# An Antibody Fv Against a STAS Domain-Containing Protein

The target is a STAS domain-containing protein from Methanosphaera.

Target sequence: MVKELEVVNIIPRILSIGEIAKELFKEINKISDNEIILNFKGVEYMCVSFAQEYGHQKKLSKKKITETNISKENENLLNLSKNLYIY

Starting antibody Fv, heavy and light variable domains: VH: EVQLLESGGDLIQPGGSLRLSCAASGVTISSSYMSWVRQAPGKGLEWVSIIILRGKTNYADSVKGRFTISRDNSKNTLYLQMHSLRAEDTAVYYCARLIYDGNKGVWGKGTTVTVSS VL: DIVMTQSPSFLSASVGDRVTITCRASQGIFDDLAWYQQKPGKAPKLLIQAASFLASGVPSRFSGSGSGTEFTLTISSLQPEDFATYYCQQVGLSTSTFGQGTKVEIK

A model of the two together, with the target as the first chain:
């Protein structure tokens, strides 16, 4: 089953610290569906720390996660951050 | 328009208890990351506590075990219950939203707690 | 806990000056840093979050930079309304820490 989530219903519109990504994935991991669409409509800003933690959490997740409605700037940031993430 | 209004500050003796309130308008407390921040007279800002979107709470070490942050969603009000008050708890207490839509911090005007004999 | 150290603790400047305030974290905090302005008798006002993201309604003469352990707040041309105390904050959901403040006074 595929579940779509609007991220602004779970986390703030200004993603200004990395810990917010951890909170997002705690909520995702409670969902029984194994394919999740994360709809980024309404997200106004994403900091580097959030993008790096998001990439880390996505790699750890057993779910198939697809992003929609993400701005070009934030998509570039996520792509750069997933390739450089080191914990 | 988001507004935060604190109340409940008072003069109290050491060992006493107070409950601070923060009435919110223009924002839903249950969907916000809400904090208490205090400032002792002539001193800098000190973070006290936070309640996050799912109701989890965290505290500064200086107040842990003595202070409890909570909210009443039906009244759209944030609380700080303070017990075992000490002289060093004397401060102006602000409620504040950490993060909000439109990239604007919102702080109340503060309520003053004075702990002295 | 993370210690946030601001420098200088106070500075004296003239209208039109470029002002730079530094904040150092005792350990890496990525870009999880905010800047605030506070005038006497008033609540703090958010200037910048995420180290460099200017808050809504804040004049463009304010800017922030840095990541990791070193951060700066810059006022490109100081205005009369900018005389205030400035605080940095390591922003966290488990703990959070303010710097000790930097008072900017008129020369």
């Amino acid at each position: 089953m595929v579940k779509e989530l609007e991220v602004v219903n779970i986390i703030p519109r200004i993603l200004s610290i990395g810990e917010i990504a951890k909170e997002l994935f705690k909520e995702i991991n409670k969902i029984s569906d194994n394919e999740i669409i994360l709809n980024f409509k309404g997200v106004e800003y994403m900091c580097v720390s959030f993008a790096q933690e998001y990439g880390h959490q996505k790699k750890l997740s057993k779910k198939k996660i697809t992003e929609t409605n993400i701005s070009k700037e934030n998509e570039n940031l996520l792509n750069l951050s997933k390739n450089l993430y080191i914990y | 328009e988001v507004q935060l209004l604190e109340s409940g500050g008072d003069l109290i003796q050491p060992g006493g208890s107070l409950r601070l309130s923060c009435a919110a308008s223009g924002v839903t407390i249950s969907s916000s990351y809400m904090s208490w921040v205090r400032q002792a007279p002539g001193k800098g800002l000190e973070w006290v506590s936070i309640i996050i979107l799912r109701g989890k709470t965290n505290y500064a070490d200086s107040v842990k075990g003595r202070f409890t942050i909570s909210r009443d969603n039906s009244k759209n009000t944030l609380y700080l219950q303070m017990h075992s008050l000490r002289a060093e708890d004397t401060a102006v207490y602000y409620c504040a939203r950490l993060i909000y839509d439109g990239n604007k911090g919102v702080w109340g005007k503060g309520t003053t707690v004075t702990v002295s004999s | 806990d993370i210690v946030m150290t601001q420098s200088p603790s106070f500075l004296s400047a003239s209208v039109g000056d470029r002002v730079t305030i530094t904040c150092r974290a005792s350990q890496g905090i990525f870009d999880d840093l905010a800047w605030y302005q506070q005038k006497p008798g008033k609540a703090p006002k958010l200037l910048i979050q995420a180290a460099s993201f200017l808050a809504s309604g804040v004049p463009s003469r304010f800017s922030g930079s840095g990541s990791g352990t070193e951060f700066t707040l810059t006022i490109s041309s100081l205005q009369p309304e900018d005389f205030a105390t400035y605080y940095c904050q390591q922003v966290g959901l488990s703990t959070s820490t303010f710097g000790q403040g930097t008072k900017v006074e008129i020369k």

Every structure and every binding outcome here is computed rather than measured, so experiments might tell a different story.

## Light CDR3 and heavy CDR3

Trial 1 edits light Leu93 to Val, working from the starting design, which serves as the first template (the best design so far). With Val93 in place, the binder appears to underperform the template by a wide margin. In the template, Leu93 lies against target Ile17 and Glu19, and its backbone hydrogen-bonds to Glu19. Val93 keeps the backbone bond and the contact with Glu19 but loses Ile17. The likely reason is size: the shorter side chain fills less of the nonpolar space beside Ile17. The template is unchanged.

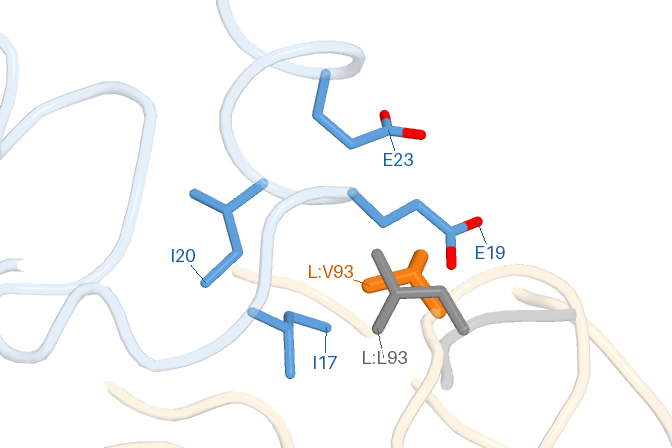
Light Leu93 to Val, with target Ile17, Glu19, Ile20 and Glu23; the old side chain is gray, the new one orange and the target's residues blue. These views use one predicted model apiece and draw its polar contacts as dashes; only those that persist from model to model count as bonds in the text.

Trial 2 edits heavy Asn103 to Ser. Judged against the template, the Ser103 variant's predicted hold on the target is neither firmer nor looser. Asn103 rests on target Ile14, whereas Ser103 has no lasting contact with the target. Heavy Asp101 also loses its packing against target Arg13. The Asn103 contact probably contributes little, since a small polar residue can replace it at no evident cost. The template stays as it was.

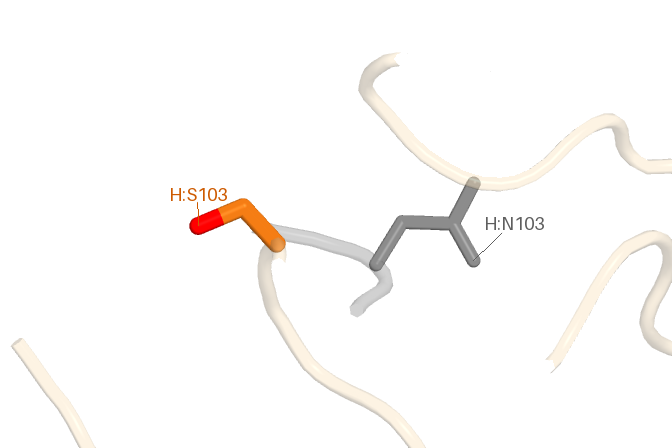
Heavy Asn103 to Ser, with the old binder laid onto the new pose; no target residue is close enough to be drawn.

## Heavy CDR1, light CDR2 and heavy CDR3

Trial 3 makes two edits, heavy Tyr33 to Trp and light Ala50 to Asn. One would expect the double variant, compared with the template, to bind the target more weakly. Trp33 still packs on target Pro12 and adds Ile20. Asn50 gives up Ala50's packing on target Ser16 and Tyr45 for a hydrogen bond to the backbone of Ser16. Three heavy CDR3 residues, Ile99, Asp101 and Asn103, each lose a packing contact. Those losses may outweigh the gains, but the trial cannot say which edit is responsible. Neither is kept.

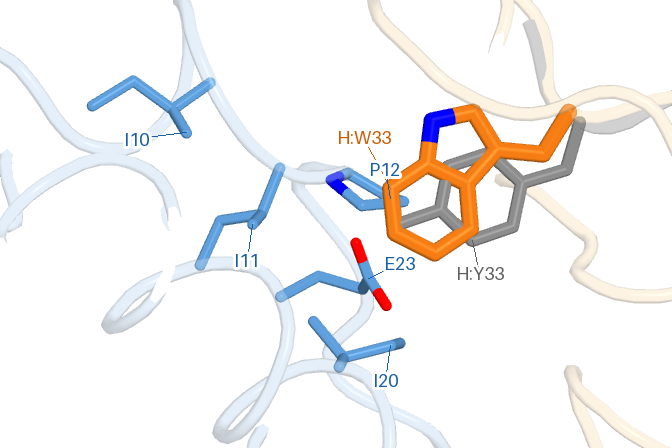
Heavy Tyr33 to Trp, with target Ile10, Ile11, Pro12, Ile20 and Glu23.

Trial 4 edits heavy Asn103 to Leu. According to the structural model, this edit decreases binding to the target. Like Ser103, Leu103 finds no lasting contact there, and light Asp31 loses its packing on target Val48. One plausible reading is that a nonpolar side chain gains nothing here because it has no target surface to cover. Asn103 remains in the template.

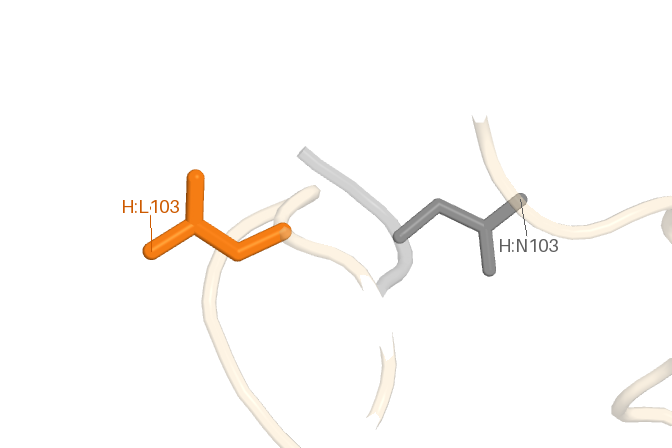
Heavy Asn103 to Leu, with the old binder laid onto the new pose; no target residue is close enough to be drawn.

Trial 5 edits heavy Asn103 to Gln. Relative to the template, Gln103 is predicted to make the interaction with the target neither stronger nor weaker. The contact with target Ile14 disappears again, and nothing replaces it. Gln is longer than Asn but just as polar and uncharged, which may be why the change is tolerated. The template is not replaced.

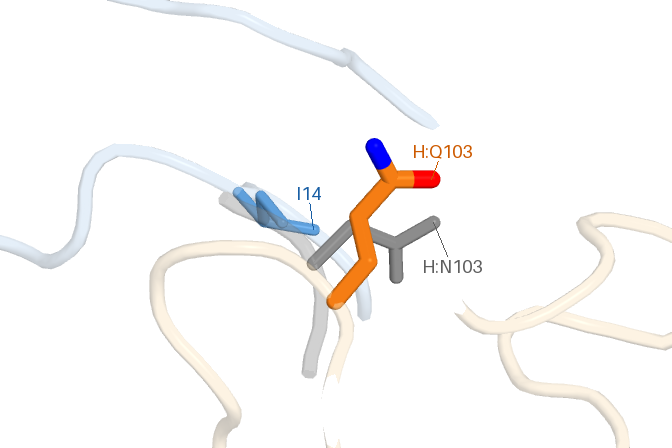
Heavy Asn103 to Gln, with target Ile14.

Trial 6 edits light Ala50 to Met. With Met50 in place, the binder appears to underperform the template. Met50 keeps Ala50's contacts with target Ser16 and Tyr45 and adds Cys47. Meanwhile light Asp31 loses its packing on Cys47 and Val48, along with its hydrogen bond to the backbone of Val48. The bulkier side chain perhaps gains its contact at the expense of Asp31. Ala50 stays.

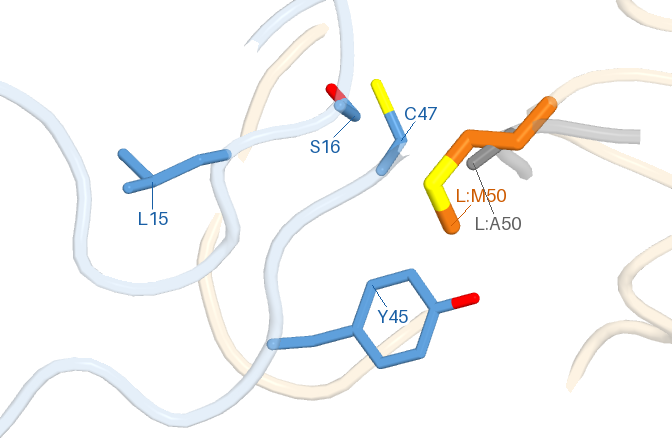
Light Ala50 to Met, with target Leu15, Ser16, Tyr45 and Cys47.

## Light CDR1, heavy CDR2 and heavy CDR3

Trial 7 pairs heavy Leu53 to Trp with light Asp32 to Met. Judged against the template, the double variant's predicted hold on the target is far looser. Trp53 exchanges Leu53's contact with target Ile11 for contacts with Ile10 and Glu27. Asp32 packs on target Ile17 and hydrogen-bonds to Ser49 and to the backbone of Gly18; Met32 still touches Ile17 and Ser49 but makes neither hydrogen bond. That loss is a reasonable suspect, because Met's side chain cannot replace Asp's charged, hydrogen-bonding group, yet the pairing leaves the blame unassigned. Both edits are dropped.

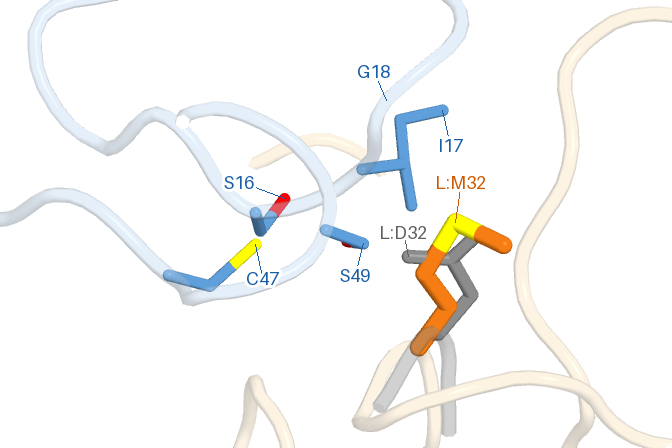
Light Asp32 to Met, with target Ser16, Ile17, Gly18, Cys47 and Ser49.

Trial 8 edits light Asp31 to Tyr. One would expect the Tyr31 variant, compared with the template, to bind the target more weakly. Asp31 packs on target Cys47 and Val48, and its side chain hydrogen-bonds to the backbone of Val48 and Ser49. Tyr31 retains only the packing on Val48. Light Asp32 also loses its bond to the backbone of Gly18. The larger aromatic ring probably cannot make up for the lost hydrogen bonds. Asp31 stays in the template.

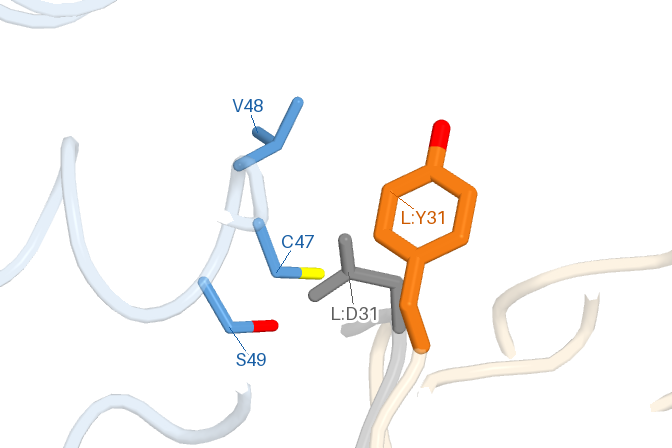
Light Asp31 to Tyr, with target Cys47, Val48 and Ser49.

Trial 9 edits heavy Ile99 to Leu. According to the structural model, this edit leaves binding to the target essentially unaffected. Ile99 packs on target Pro12; Leu99 does too, and also reaches Ile17 and Ile20. Against that, heavy Asp101 and Asn103 lose packing, and light Ser94 loses its hydrogen bond to target Glu19. Ile and Leu are similar in size and equally nonpolar, which fits the even result. The template keeps Ile99.

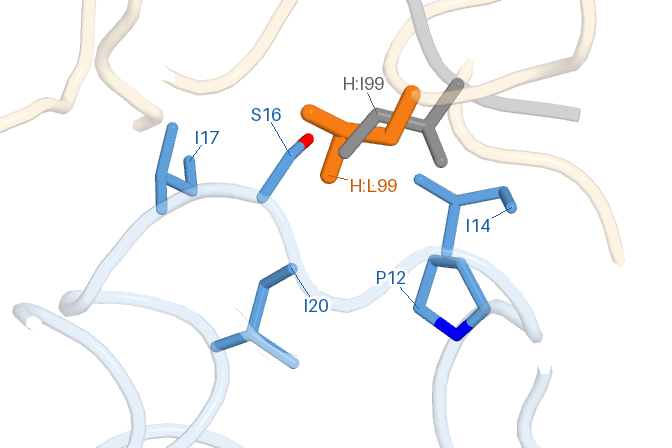
Heavy Ile99 to Leu, with target Pro12, Ile14, Ser16, Ile17 and Ile20.

Trial 10 returns to light Asp32, this time editing it to Tyr. Relative to the template, Tyr32 is predicted to make the interaction with the target much weaker. The model does not place the new complex reliably, so its contacts cannot be read. A bulky aromatic ring may simply be a poor substitute for a small acidic side chain with two hydrogen bonds to the target. The edit is not carried forward.

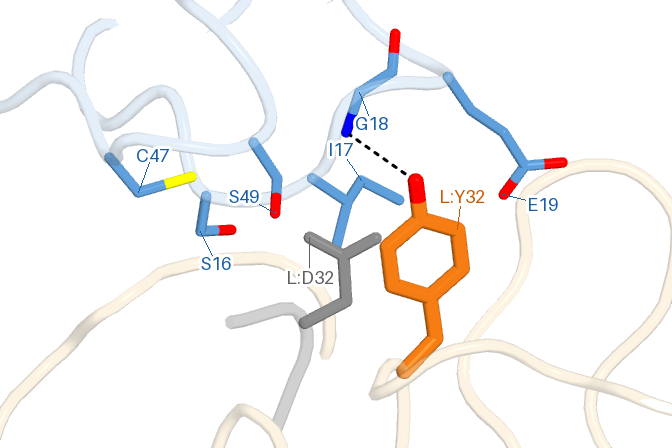
Light Asp32 to Tyr, with target Ser16, Ile17, Gly18, Glu19, Cys47 and Ser49.

Trial 11 edits the same light Asp32 to Arg. With Arg32 in place, the binder appears to underperform the template badly. Here too the predicted placement is too uncertain to interpret contact by contact. Arg is longer than Asp and carries the opposite charge, so it is unlikely to reproduce Asp32's bonds. Asp32 stays.

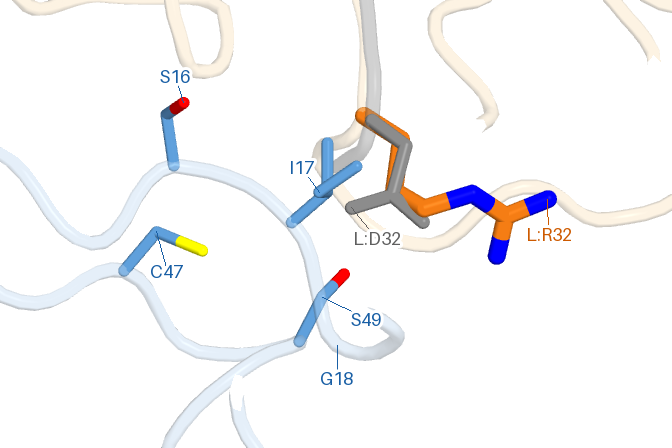
Light Asp32 to Arg, with target Ser16, Ile17, Gly18, Cys47 and Ser49.

## Heavy CDR2 and heavy CDR3

Trial 12 combines heavy Leu53 to Tyr with heavy Asn103 to Tyr. Judged against the template, the double variant's predicted hold on the target is looser. Tyr53 contacts target Ile10 instead of Ile11, and Tyr103 has no lasting contact at all. Two large aromatic residues thus bring little new contact, though their separate effects cannot be told apart. The template stands.

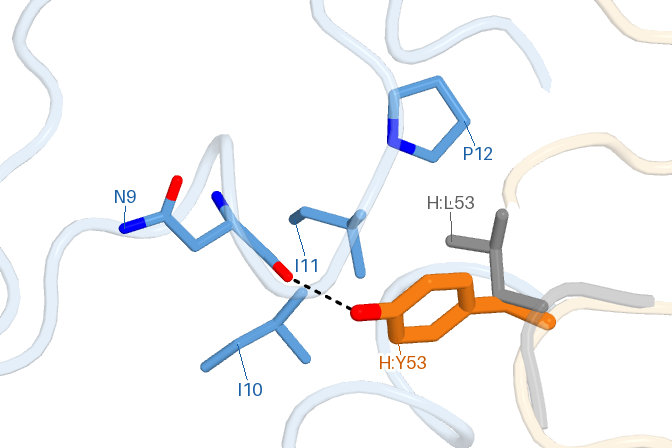
Heavy Leu53 to Tyr, with target Asn9, Ile10, Ile11 and Pro12.

Trial 13 edits heavy Ile52 to Thr. One would expect the Thr52 variant, compared with the template, to bind the target more tightly. Ile52 packs on target Glu23, while Thr52 makes only marginal contact with it. Heavy Tyr33 now packs on target Ile20. A plausible reason is polarity: a nonpolar side chain gains little beside a charged Glu, and Thr is less out of place. Thr52 enters the template.

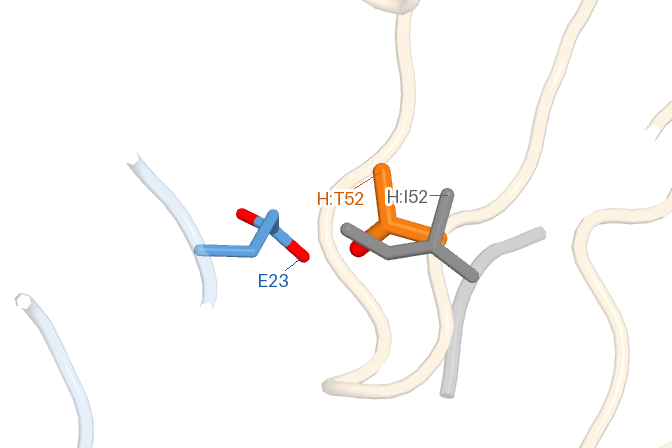
Heavy Ile52 to Thr, with target Glu23.

Trial 14 edits heavy Asn103 to Asp in the Thr52 design. According to the structural model, this edit increases binding to the target. Asp103 loses the contact with target Ile14, just as the other replacements do, while heavy Asp101 gains packing on target Pro12. That modest change does not clearly explain the improvement, or why Asp should surpass Ser and Gln. Asp103 joins Thr52 in the template.

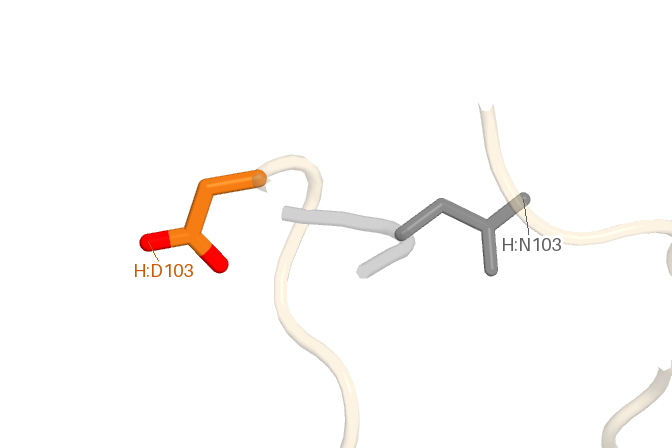
Heavy Asn103 to Asp, with the old binder laid onto the new pose; no target residue is close enough to be drawn.

## Light CDR1 and light CDR3

Trial 15 makes two edits, light Phe30 to Leu and light Thr95 to Ser. Relative to the template, the pair is predicted to make the interaction with the target stronger. Phe30 packs on target Ser49; Leu30 does the same and adds Gln52. Residue 95 has no lasting target contact before or after. The extra contact at Leu30 may help, but the two edits were never separated, so neither earns the credit alone. Both are carried forward.

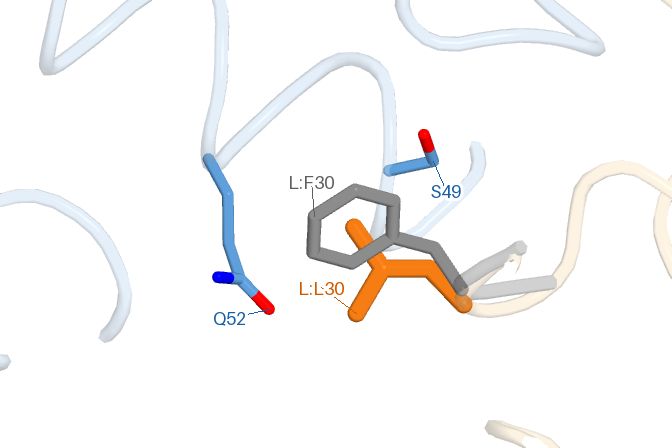
Light Phe30 to Leu, with target Ser49 and Gln52.

## The complete interface

The best design overall is the one from trial 15. It carries heavy Thr52 and Asp103 and light Leu30 and Ser95, and it is predicted to bind far more tightly than the starting design.

Final antibody Fv, heavy and light variable domains: VH: EVQLLESGGDLIQPGGSLRLSCAASGVTISSSYMSWVRQAPGKGLEWVSIITLRGKTNYADSVKGRFTISRDNSKNTLYLQMHSLRAEDTAVYYCARLIYDGDKGVWGKGTTVTVSS VL: DIVMTQSPSFLSASVGDRVTITCRASQGILDDLAWYQQKPGKAPKLLIQAASFLASGVPSRFSGSGSGTEFTLTISSLQPEDFATYYCQQVGLSSSTFGQGTKVEIK

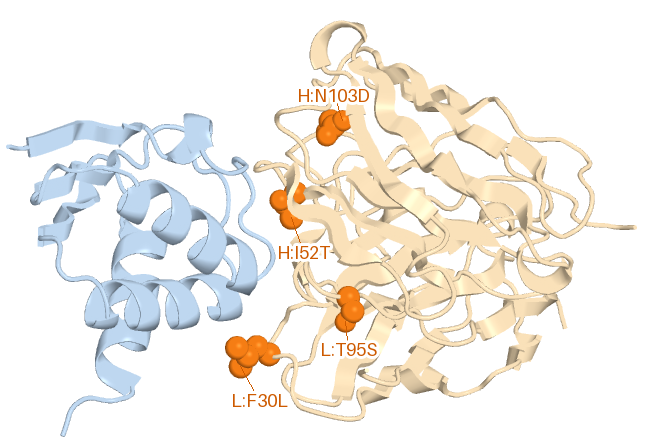
The whole final complex, with the target pale blue, the binder pale orange, and the side chains that differ from the start shown as orange spheres.

## What this target wants from a binder

The predictions most clearly favor small acidic side chains in light CDR1. Asp32 bonds to target Ser49 and the backbone of Gly18, and Asp31 to the backbone of Val48 and Ser49. Tyr at 31 is predicted to weaken binding, and Tyr or Arg at 32 to weaken it greatly; Met at 32 also fared very poorly, though alongside another edit.

Nonpolar side chains suit the surface around target Pro12, Ile17 and Ile20. At light 93 the predictions favor Leu over the shorter Val; at heavy 99, Ile and Leu appear interchangeable. Light 50 favors a small Ala over Met, while Asn there remains unresolved because it was tried only with another edit.

In heavy CDR2, Thr is favored over Ile at position 52, facing target Glu23. At heavy 103, Asp is favored, Ser and Gln are tolerated, and Leu is best avoided; Tyr was tested only in a losing pair. Light Leu30 with Ser95 is favored as a pair.

Heavy Arg54 and Asp101 were never edited. In the final model they form salt bridges with target Glu23 and Arg13, so keeping those charges is a sensible inference, not a tested one. More broadly, added bulk or an extra contact is no guarantee of tighter predicted binding, especially where it disturbs hydrogen bonds already in place.